A minibinder against bacterial peptide deformylase

The binder covers an exposed β-strand edge of bacterial peptide deformylase, together with the neighbouring strands and loops. This surface mixes a few nonpolar side chains with many charged ones, including arginine, lysine and glutamate.

Target sequence: MRLEAKDIVKDTDPSVRQKSEKVQLPLSDEDRELALALVEYVKRSQDPEISEKEGLRPAVGIAAVQVGVHKRILGIVIPYEEDEDEVFCLVNPRIVSHSVQDSYLKGGEGCLSVEEVHEGYVPRHARIKVRAYDVLQDQEIELRASGYAAIVLQHEMDHFEGVLFYDRINQENPWQEIEDAEVIE

Starting binder, 69 residues: QRGYRINRERGIYVATEEPFKERLREFAKEKGAKNLTEEEMREFLKEFFGVGDFVDEEDIERARKVLAE

Co-folded model of the target and the binder:
């Protein structure tokens, strides 16, 4: 399976708002192939030559619903300039606990499924504890995240609930600072 | 091999059970006790996880069970 830019469902399509279903374990070959294809798409979107040739918008994460499959599967690739990428290929991820403190990206958020610009801070939990099946390790894992990784994970998990990032922006004052929040550059 | 990964600069911890149990038992021995107070358990959990300083009730109960074994 090779996902293409044309497979990305946009927020003008009501299907992006439907809730995704829990995936049955052990993984079928089809669900495993999809999970790996999500990660592979994100990796291609970050390669300057491939993304230009294939018309891919750069991304760090994607959920299965964004390619029309309402299953709780996500792929994340966080690049680090002089270090290994951080890769998550997760099935049925869930937040089992989180901090009281919030965080947000200083520059706001964007999404493959959203072509219009939506400016504003998106409040997230600063720290999360997540349980999931990790396709790359072929086992259940417990993952704790903070900073950028925590924000990306929560962004992708929101897709399972049909929630887009701009749903969380304060529409009256989109750039209102959030007291005691951790600001991520 | 041990099945865990911690990158505090990236705010990431991924683990399996065995490294957690091993490190917790070592910490208890350093404190000279078979069982830790809740304060001591929170100290360990904050240090071991390395990503922020939140600890939930499940973390505490997990630690108690490991030390009781």
């Amino acid at each position: 399976m090779r996902l293409e830019a044309k497979d990305i469902v946009k927020d003008t399509d009501p299907s992006v708002r439907q809730k995704s279903e829990k995936v049955q374990l052990p993984l079928s070959d089809e669900d495993r192939e999809l999970a790996l294809a999500l990660v592979e798409y994100v990796k291609r979107s970050q390669d300057p030559e491939i993304s230009e040739k294939e018309g891919l918008r750069p991304a760090v994460g994607i959920a299965a619903v964004q390619v029309g499959v309402h299953k709780r599967i996500l792929g994340i690739v966080i690049p680090y300039e002089e270090d290994e990428d951080e890769v998550f290929c997760l099935v049925n991820p869930r937040i089992v606990s989180h901090s009281v403190q919030d965080s947000y990206l200083k520059g706001g958020e964007g999404c493959l499924s959203v072509e219009e610009v939506h400016e504003g801070y998106v409040p997230r939990h600063a720290r999360i504890k997540v349980r999931a099946y990790d396709v790359l390790q072929d086992q259940e894992i417990e993952l704790r995240a903070s900073g950028y990784a925590a924000i990306v994970l929560q962004h992708e998990m929101d897709h399972f609930e049909g929630v887009l990032f701009y749903d969380r922006i304060n529409q009256e004052n989109p750039w209102q600072e959030i007291e005691d929040a951790e600001v991520i550059e | 091999q041990r099945g865990y990964r911690i990158n505090r600069e990236r705010g990431i911890y991924v683990a399996t059970e065995e490294p957690f149990k091993e490190r917790l038992r070592e910490f208890a021995k350093e404190k000279g006790a078979k069982n830790l107070t809740e304060e001591e358990m929170r100290e360990f959990l904050k240090e071991f996880f390395g990503v922020g300083d939140f600890v939930d009730e499940e973390d505490i109960e997990r630690a108690r069970k490991v030390l009781a074994e």

In the starting design, the binder's second strand, Gly11 to Ala15, pairs through backbone hydrogen bonds with target Ser146, Arg144 and Glu142. Further along the binder, a loop and its flanking helices lie against target Ser97, Arg127 to Lys129, Arg131 and Arg144. All structures and binding outcomes here are computational estimates, and none has been measured. Each design is made from and compared with the reference, the best design so far, which at first is the starting binder.

(1) Changing binder Ile12 to Lys gives a poorer predicted binder. Ile12 projects from the pairing strand onto target Phe88, Ala149 and Glu86, whereas with lysine the model finds no reliable placement for the binder. A charge probably suits this largely nonpolar patch badly, even with a glutamate nearby.

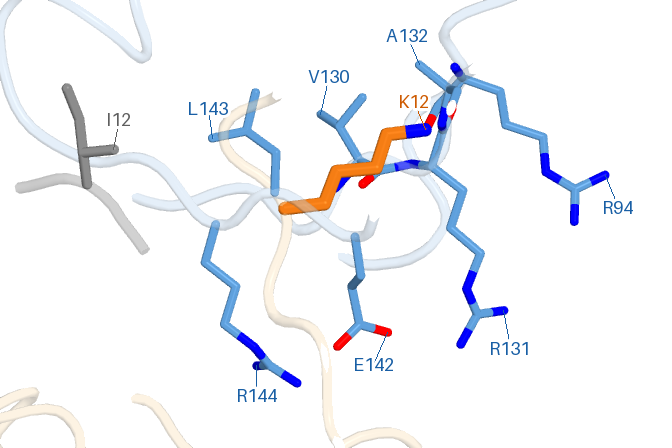
Ile12 to Lys, laid onto the earlier design's pose, with the old side chain gray, the new one orange and target residues, including Val130, Glu142 and Leu143, blue. The close-ups each come from a single predicted structure, whose polar contacts are dashed; some don't hold up in repeat predictions, and the text doesn't count them.

(2) Phe54 to Leu, in the loop between the binder's second and third helices, leaves predicted binding about the same. Both side chains rest on target Arg127, Ile128 and Lys129. Leucine trades target Ser97 for His98 and adds a backbone hydrogen bond to Arg144, while binder Asp56 loses its hold on Ser97. Gains and losses may cancel, and the reference keeps Phe54.

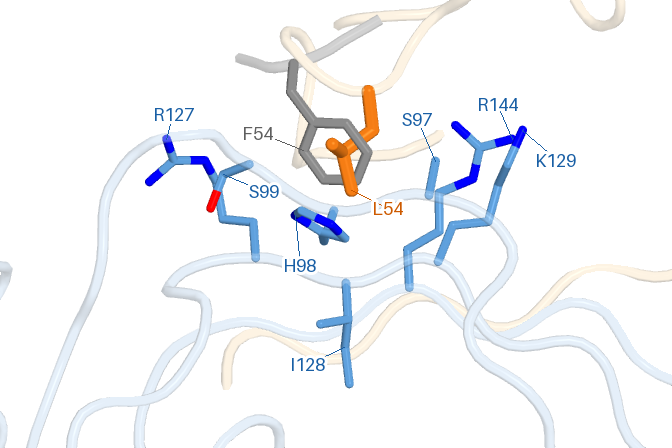
Phe54 to Leu among target Ser97, His98, Arg127, Ile128, Lys129 and Arg144.

(3) In the same loop, Asp56 to His is predicted to impair binding. The aspartate forms a hydrogen bond with target Ser97 and a salt bridge with Lys129; the histidine design has no dependable docked structure. A bulkier, mostly neutral ring presumably cannot replace a carboxylate beside the lysine.

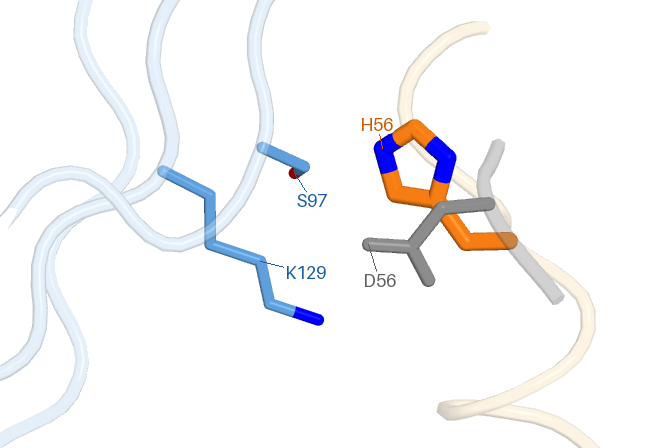
Asp56 to His beside target Ser97 and Lys129.

(4) With Asp59 to Thr in its third helix, the binder is less likely to bind, by the model. Asp59 makes salt bridges to target Lys129 and Arg144, and with threonine the binder's position becomes uncertain. The likely cause is the loss of a negative charge between these positive groups.

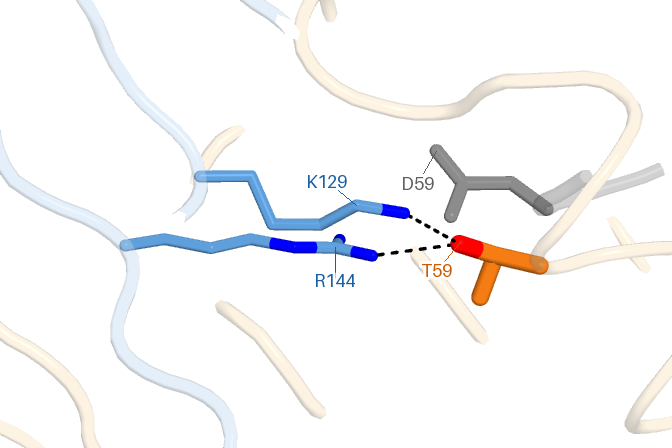
Asp59 to Thr beside target Lys129 and Arg144.

(5) The binder loop change Gly52 to Phe makes a poorer predicted binder. Glycine only grazes target Arg127, and the new design cannot be placed with confidence, so the contacts explain little. The loop may need glycine's backbone freedom or lack room for a ring. The starting design remains the reference.

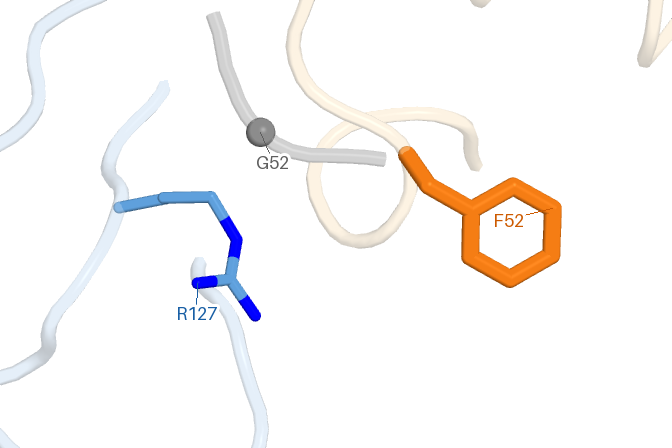
Gly52 to Phe, laid onto the earlier design's pose, near target Arg127.

(6) Pro19 to Gly in the binder's first helix and Val55 to Ile in its loop together give a far better predicted binder. Neither position touches the target steadily, before or after. Elsewhere, binder Phe54 gains a backbone hydrogen bond to target Arg144, and binder Arg10 settles against target Asp83. Binder Val14 and Val51 leave target Leu143 and Arg144 respectively, and binder Asp56 loses its hydrogen bond to Ser97. These shifts do not readily explain so large a gain, which may come from how the binder folds or sits. Neither change can be credited alone, and both enter the new reference.

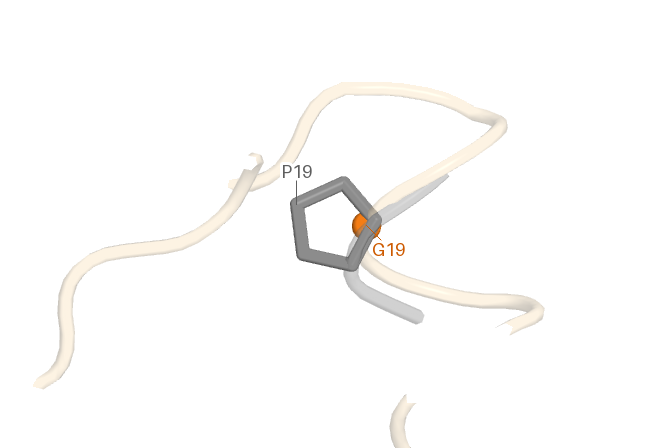
Pro19 to Gly, with the old binder laid onto the new pose and no target residue close enough to draw.

(7) Made in this background, Phe54 to Leu is predicted to improve binding. Leucine gives up target Ser97 but keeps the packing against His98, Arg127, Ile128 and Lys129, as well as the backbone bond to Arg144. Binder Glu58 loses its salt bridge to Lys129, and binder Arg10 its packing against Asp83. No new contact accounts for the gain, though the smaller side chain may fit the loop's present setting better. Comparison with design 2 shows that a change can depend on the rest of the binder. Leu54 is carried forward.

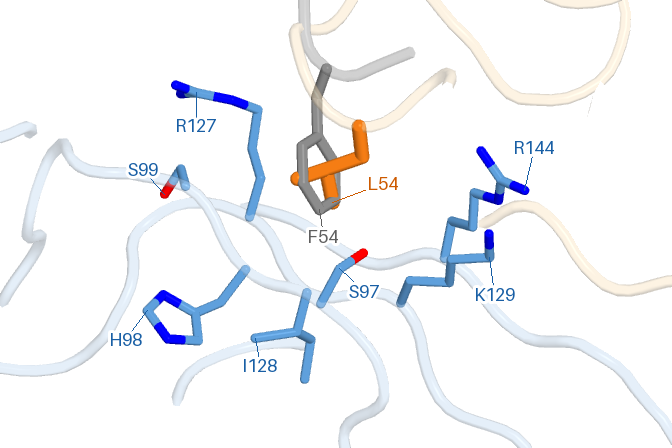
Phe54 to Leu with target Ser97, His98, Arg127, Ile128, Lys129 and Arg144.

(8) Enlarging the same binder residue, Leu54 to Trp, yields a poorer predicted binder. Tryptophan lies against target Arg127, Ile128 and Arg144, but loses His98, Lys129 and the backbone hydrogen bond. The indole seems too large to sit where leucine does, and Leu54 stays.

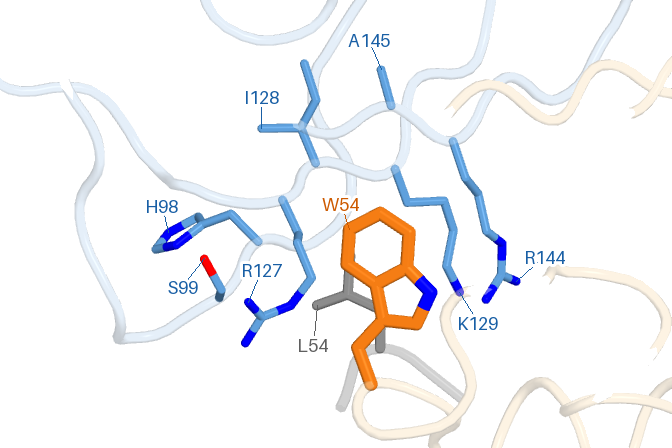
Leu54 to Trp among target His98, Arg127, Ile128, Lys129 and Arg144.

(9) Ala15 to Glu, at the end of the binder's pairing strand, is predicted to impair binding. The backbone hydrogen bond with target Glu142 survives, but the new side chain presses against that same glutamate. Repulsion between the carboxylates probably outweighs the added packing, and the reference retains alanine.

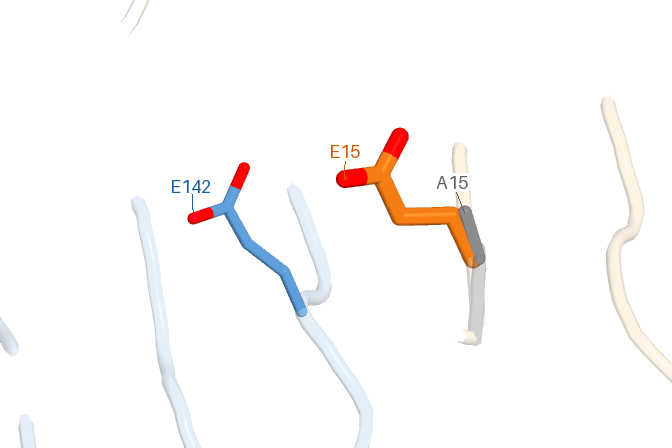
Ala15 to Glu beside target Glu142.

(10) Phe49 to Trp, in the binder's second helix, makes the design more likely to bind, by the model. Phenylalanine leans on target Arg144 alone, while tryptophan reaches Glu142 as well. The broader ring plausibly covers the aliphatic stems of both side chains without bringing a charge near either. This design becomes the reference.

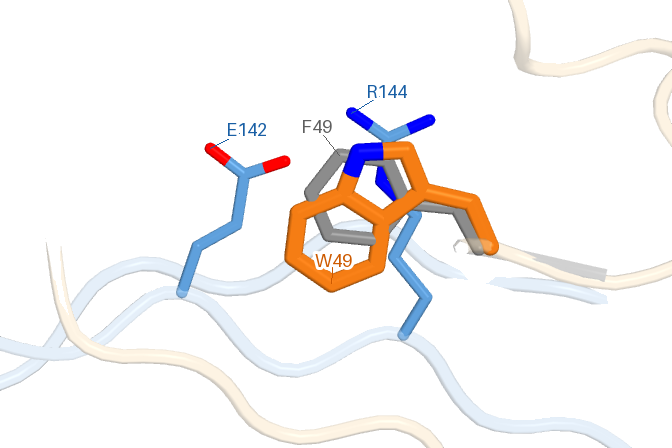
Phe49 to Trp beside target Glu142 and Arg144.

(11) Returning binder Leu54 to Phe produces a poorer predicted binder. The ring picks up target Ser97 and Lys129 but loses His98 and the backbone bond to Arg144, and binder Asp53 no longer rests on target Arg127. As in design 7, leucine appears to seat this version of the loop better, and it is retained.

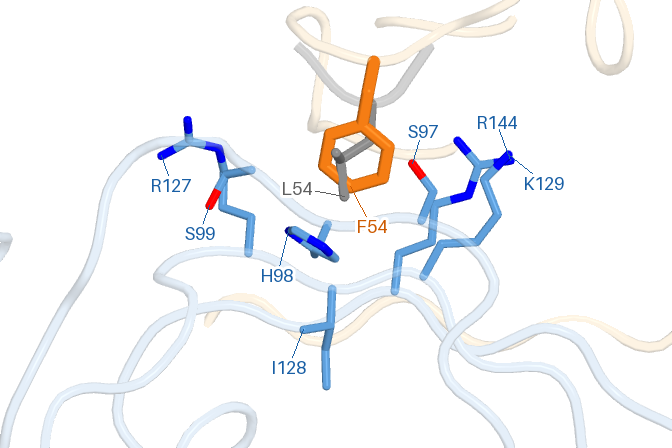
Leu54 to Phe among target Ser97, His98, Arg127, Ile128, Lys129 and Arg144.

(12) Predicted binding hardly moves with Glu58 to Asp in the binder's third helix. The shorter acid loses the salt bridge to target Arg131 and finds no steady partner, while binder Leu54 gains a backbone hydrogen bond to target Lys129. The bridge may be worth little, or the new bond may offset its loss. The reference is unchanged.

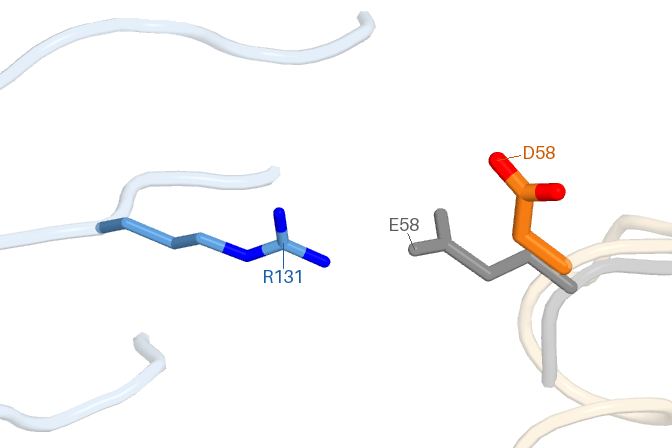
Glu58 to Asp near target Arg131.

(13) Combining Ala15 to Glu with Ile55 to Val gives a far poorer predicted binder. Binder Glu15 again crowds the like charge of target Glu142, and valine loses isoleucine's faint touch on target Arg144. Binder Tyr13 also stops packing against Arg144, Leu54 loses its backbone bond to that arginine, and Trp49 parts from Glu142. The drop exceeds that of design 9, hinting that Ile55 supports this region, but the reference differs too, so its share is uncertain. Neither change is kept.

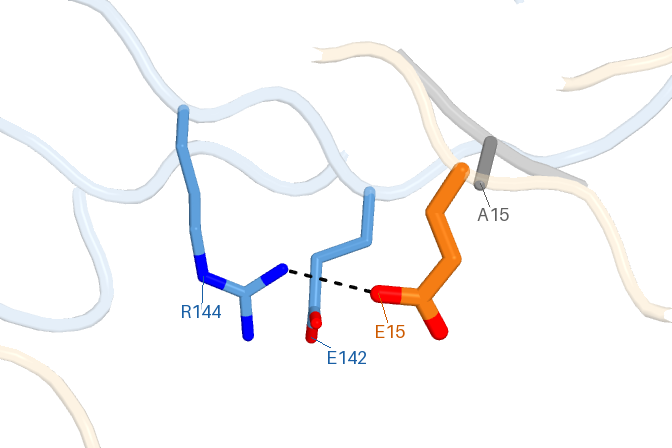
Ala15 to Glu with target Glu142 and Arg144.

(14) Arg10 to Gln, in the loop before the binder's pairing strand, is about neutral for predicted binding. Glutamine lies against target Tyr80 as arginine does, and binder Asn7 gains a hydrogen bond to target Asp83. The positive charge appears dispensable in this background, though the reference keeps Arg10.

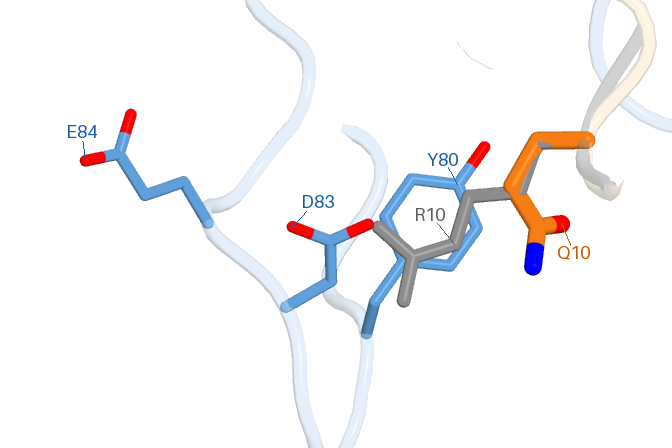
Arg10 to Gln near target Tyr80, Asp83 and Glu84.

(15) Reversing a charge in the binder's first strand, Arg5 to Glu, leaves the design about as likely to bind, by the model. A salt bridge with target Glu86 gives way to a close approach of like charges. However, binder Arg10 now pairs with Glu86 and hydrogen-bonds to the backbone of target Glu84, which may compensate. The change is not adopted.

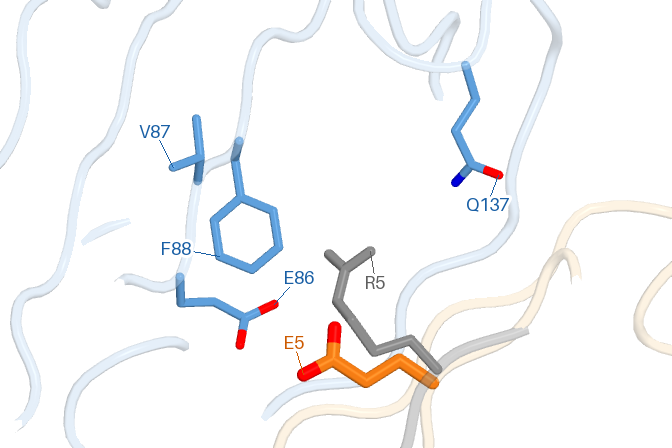
Arg5 to Glu near target Glu86, Val87, Phe88 and Gln137.

The best design overall is design 10, a far better predicted binder than the start, with a confidently modelled interface. It carries Pro19 to Gly, Phe49 to Trp, Phe54 to Leu and Val55 to Ile.

Final binder sequence: QRGYRINRERGIYVATEEGFKERLREFAKEKGAKNLTEEEMREFLKEFWGVGDLIDEEDIERARKVLAE

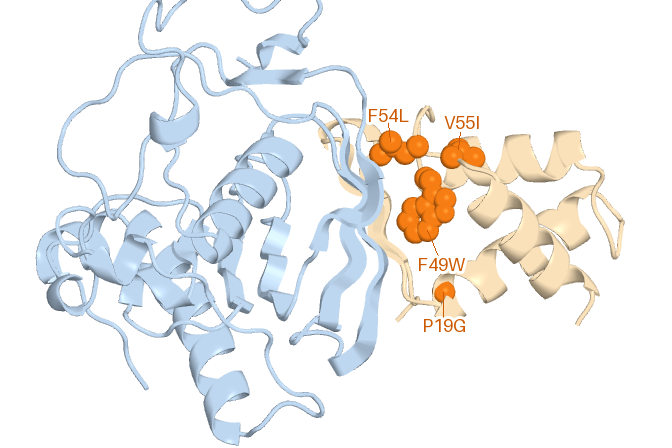
The whole final complex, with the target pale blue, the binder pale orange and the side chains that differ from the start as orange spheres.

Against this target, the predictions favor a binder strand paired with the edge running from Glu142 to Ser146. That strand does best with nonpolar Ile12 against target Phe88 and Ala149, and small, uncharged Ala15 opposite Glu142. Beside it, they favor a broad aromatic at binder position 49 over target Glu142 and Arg144, and aspartates at 56 and 59 facing target Lys129, the latter also reaching Arg144. Binder Gly19 and Ile55 are favored as a pair despite little direct contact, and with them present, leucine at 54 is preferred to either aromatic tried.

The changes to avoid, by the model, are a positive charge at binder position 12, an acid at 15, a bulky replacement for Gly52 and the loss of the carboxylate at 56 or 59. Binder positions 5, 10 and 58 each tolerate the single change tried, so a salt bridge seen in a model is not always needed for predicted binding.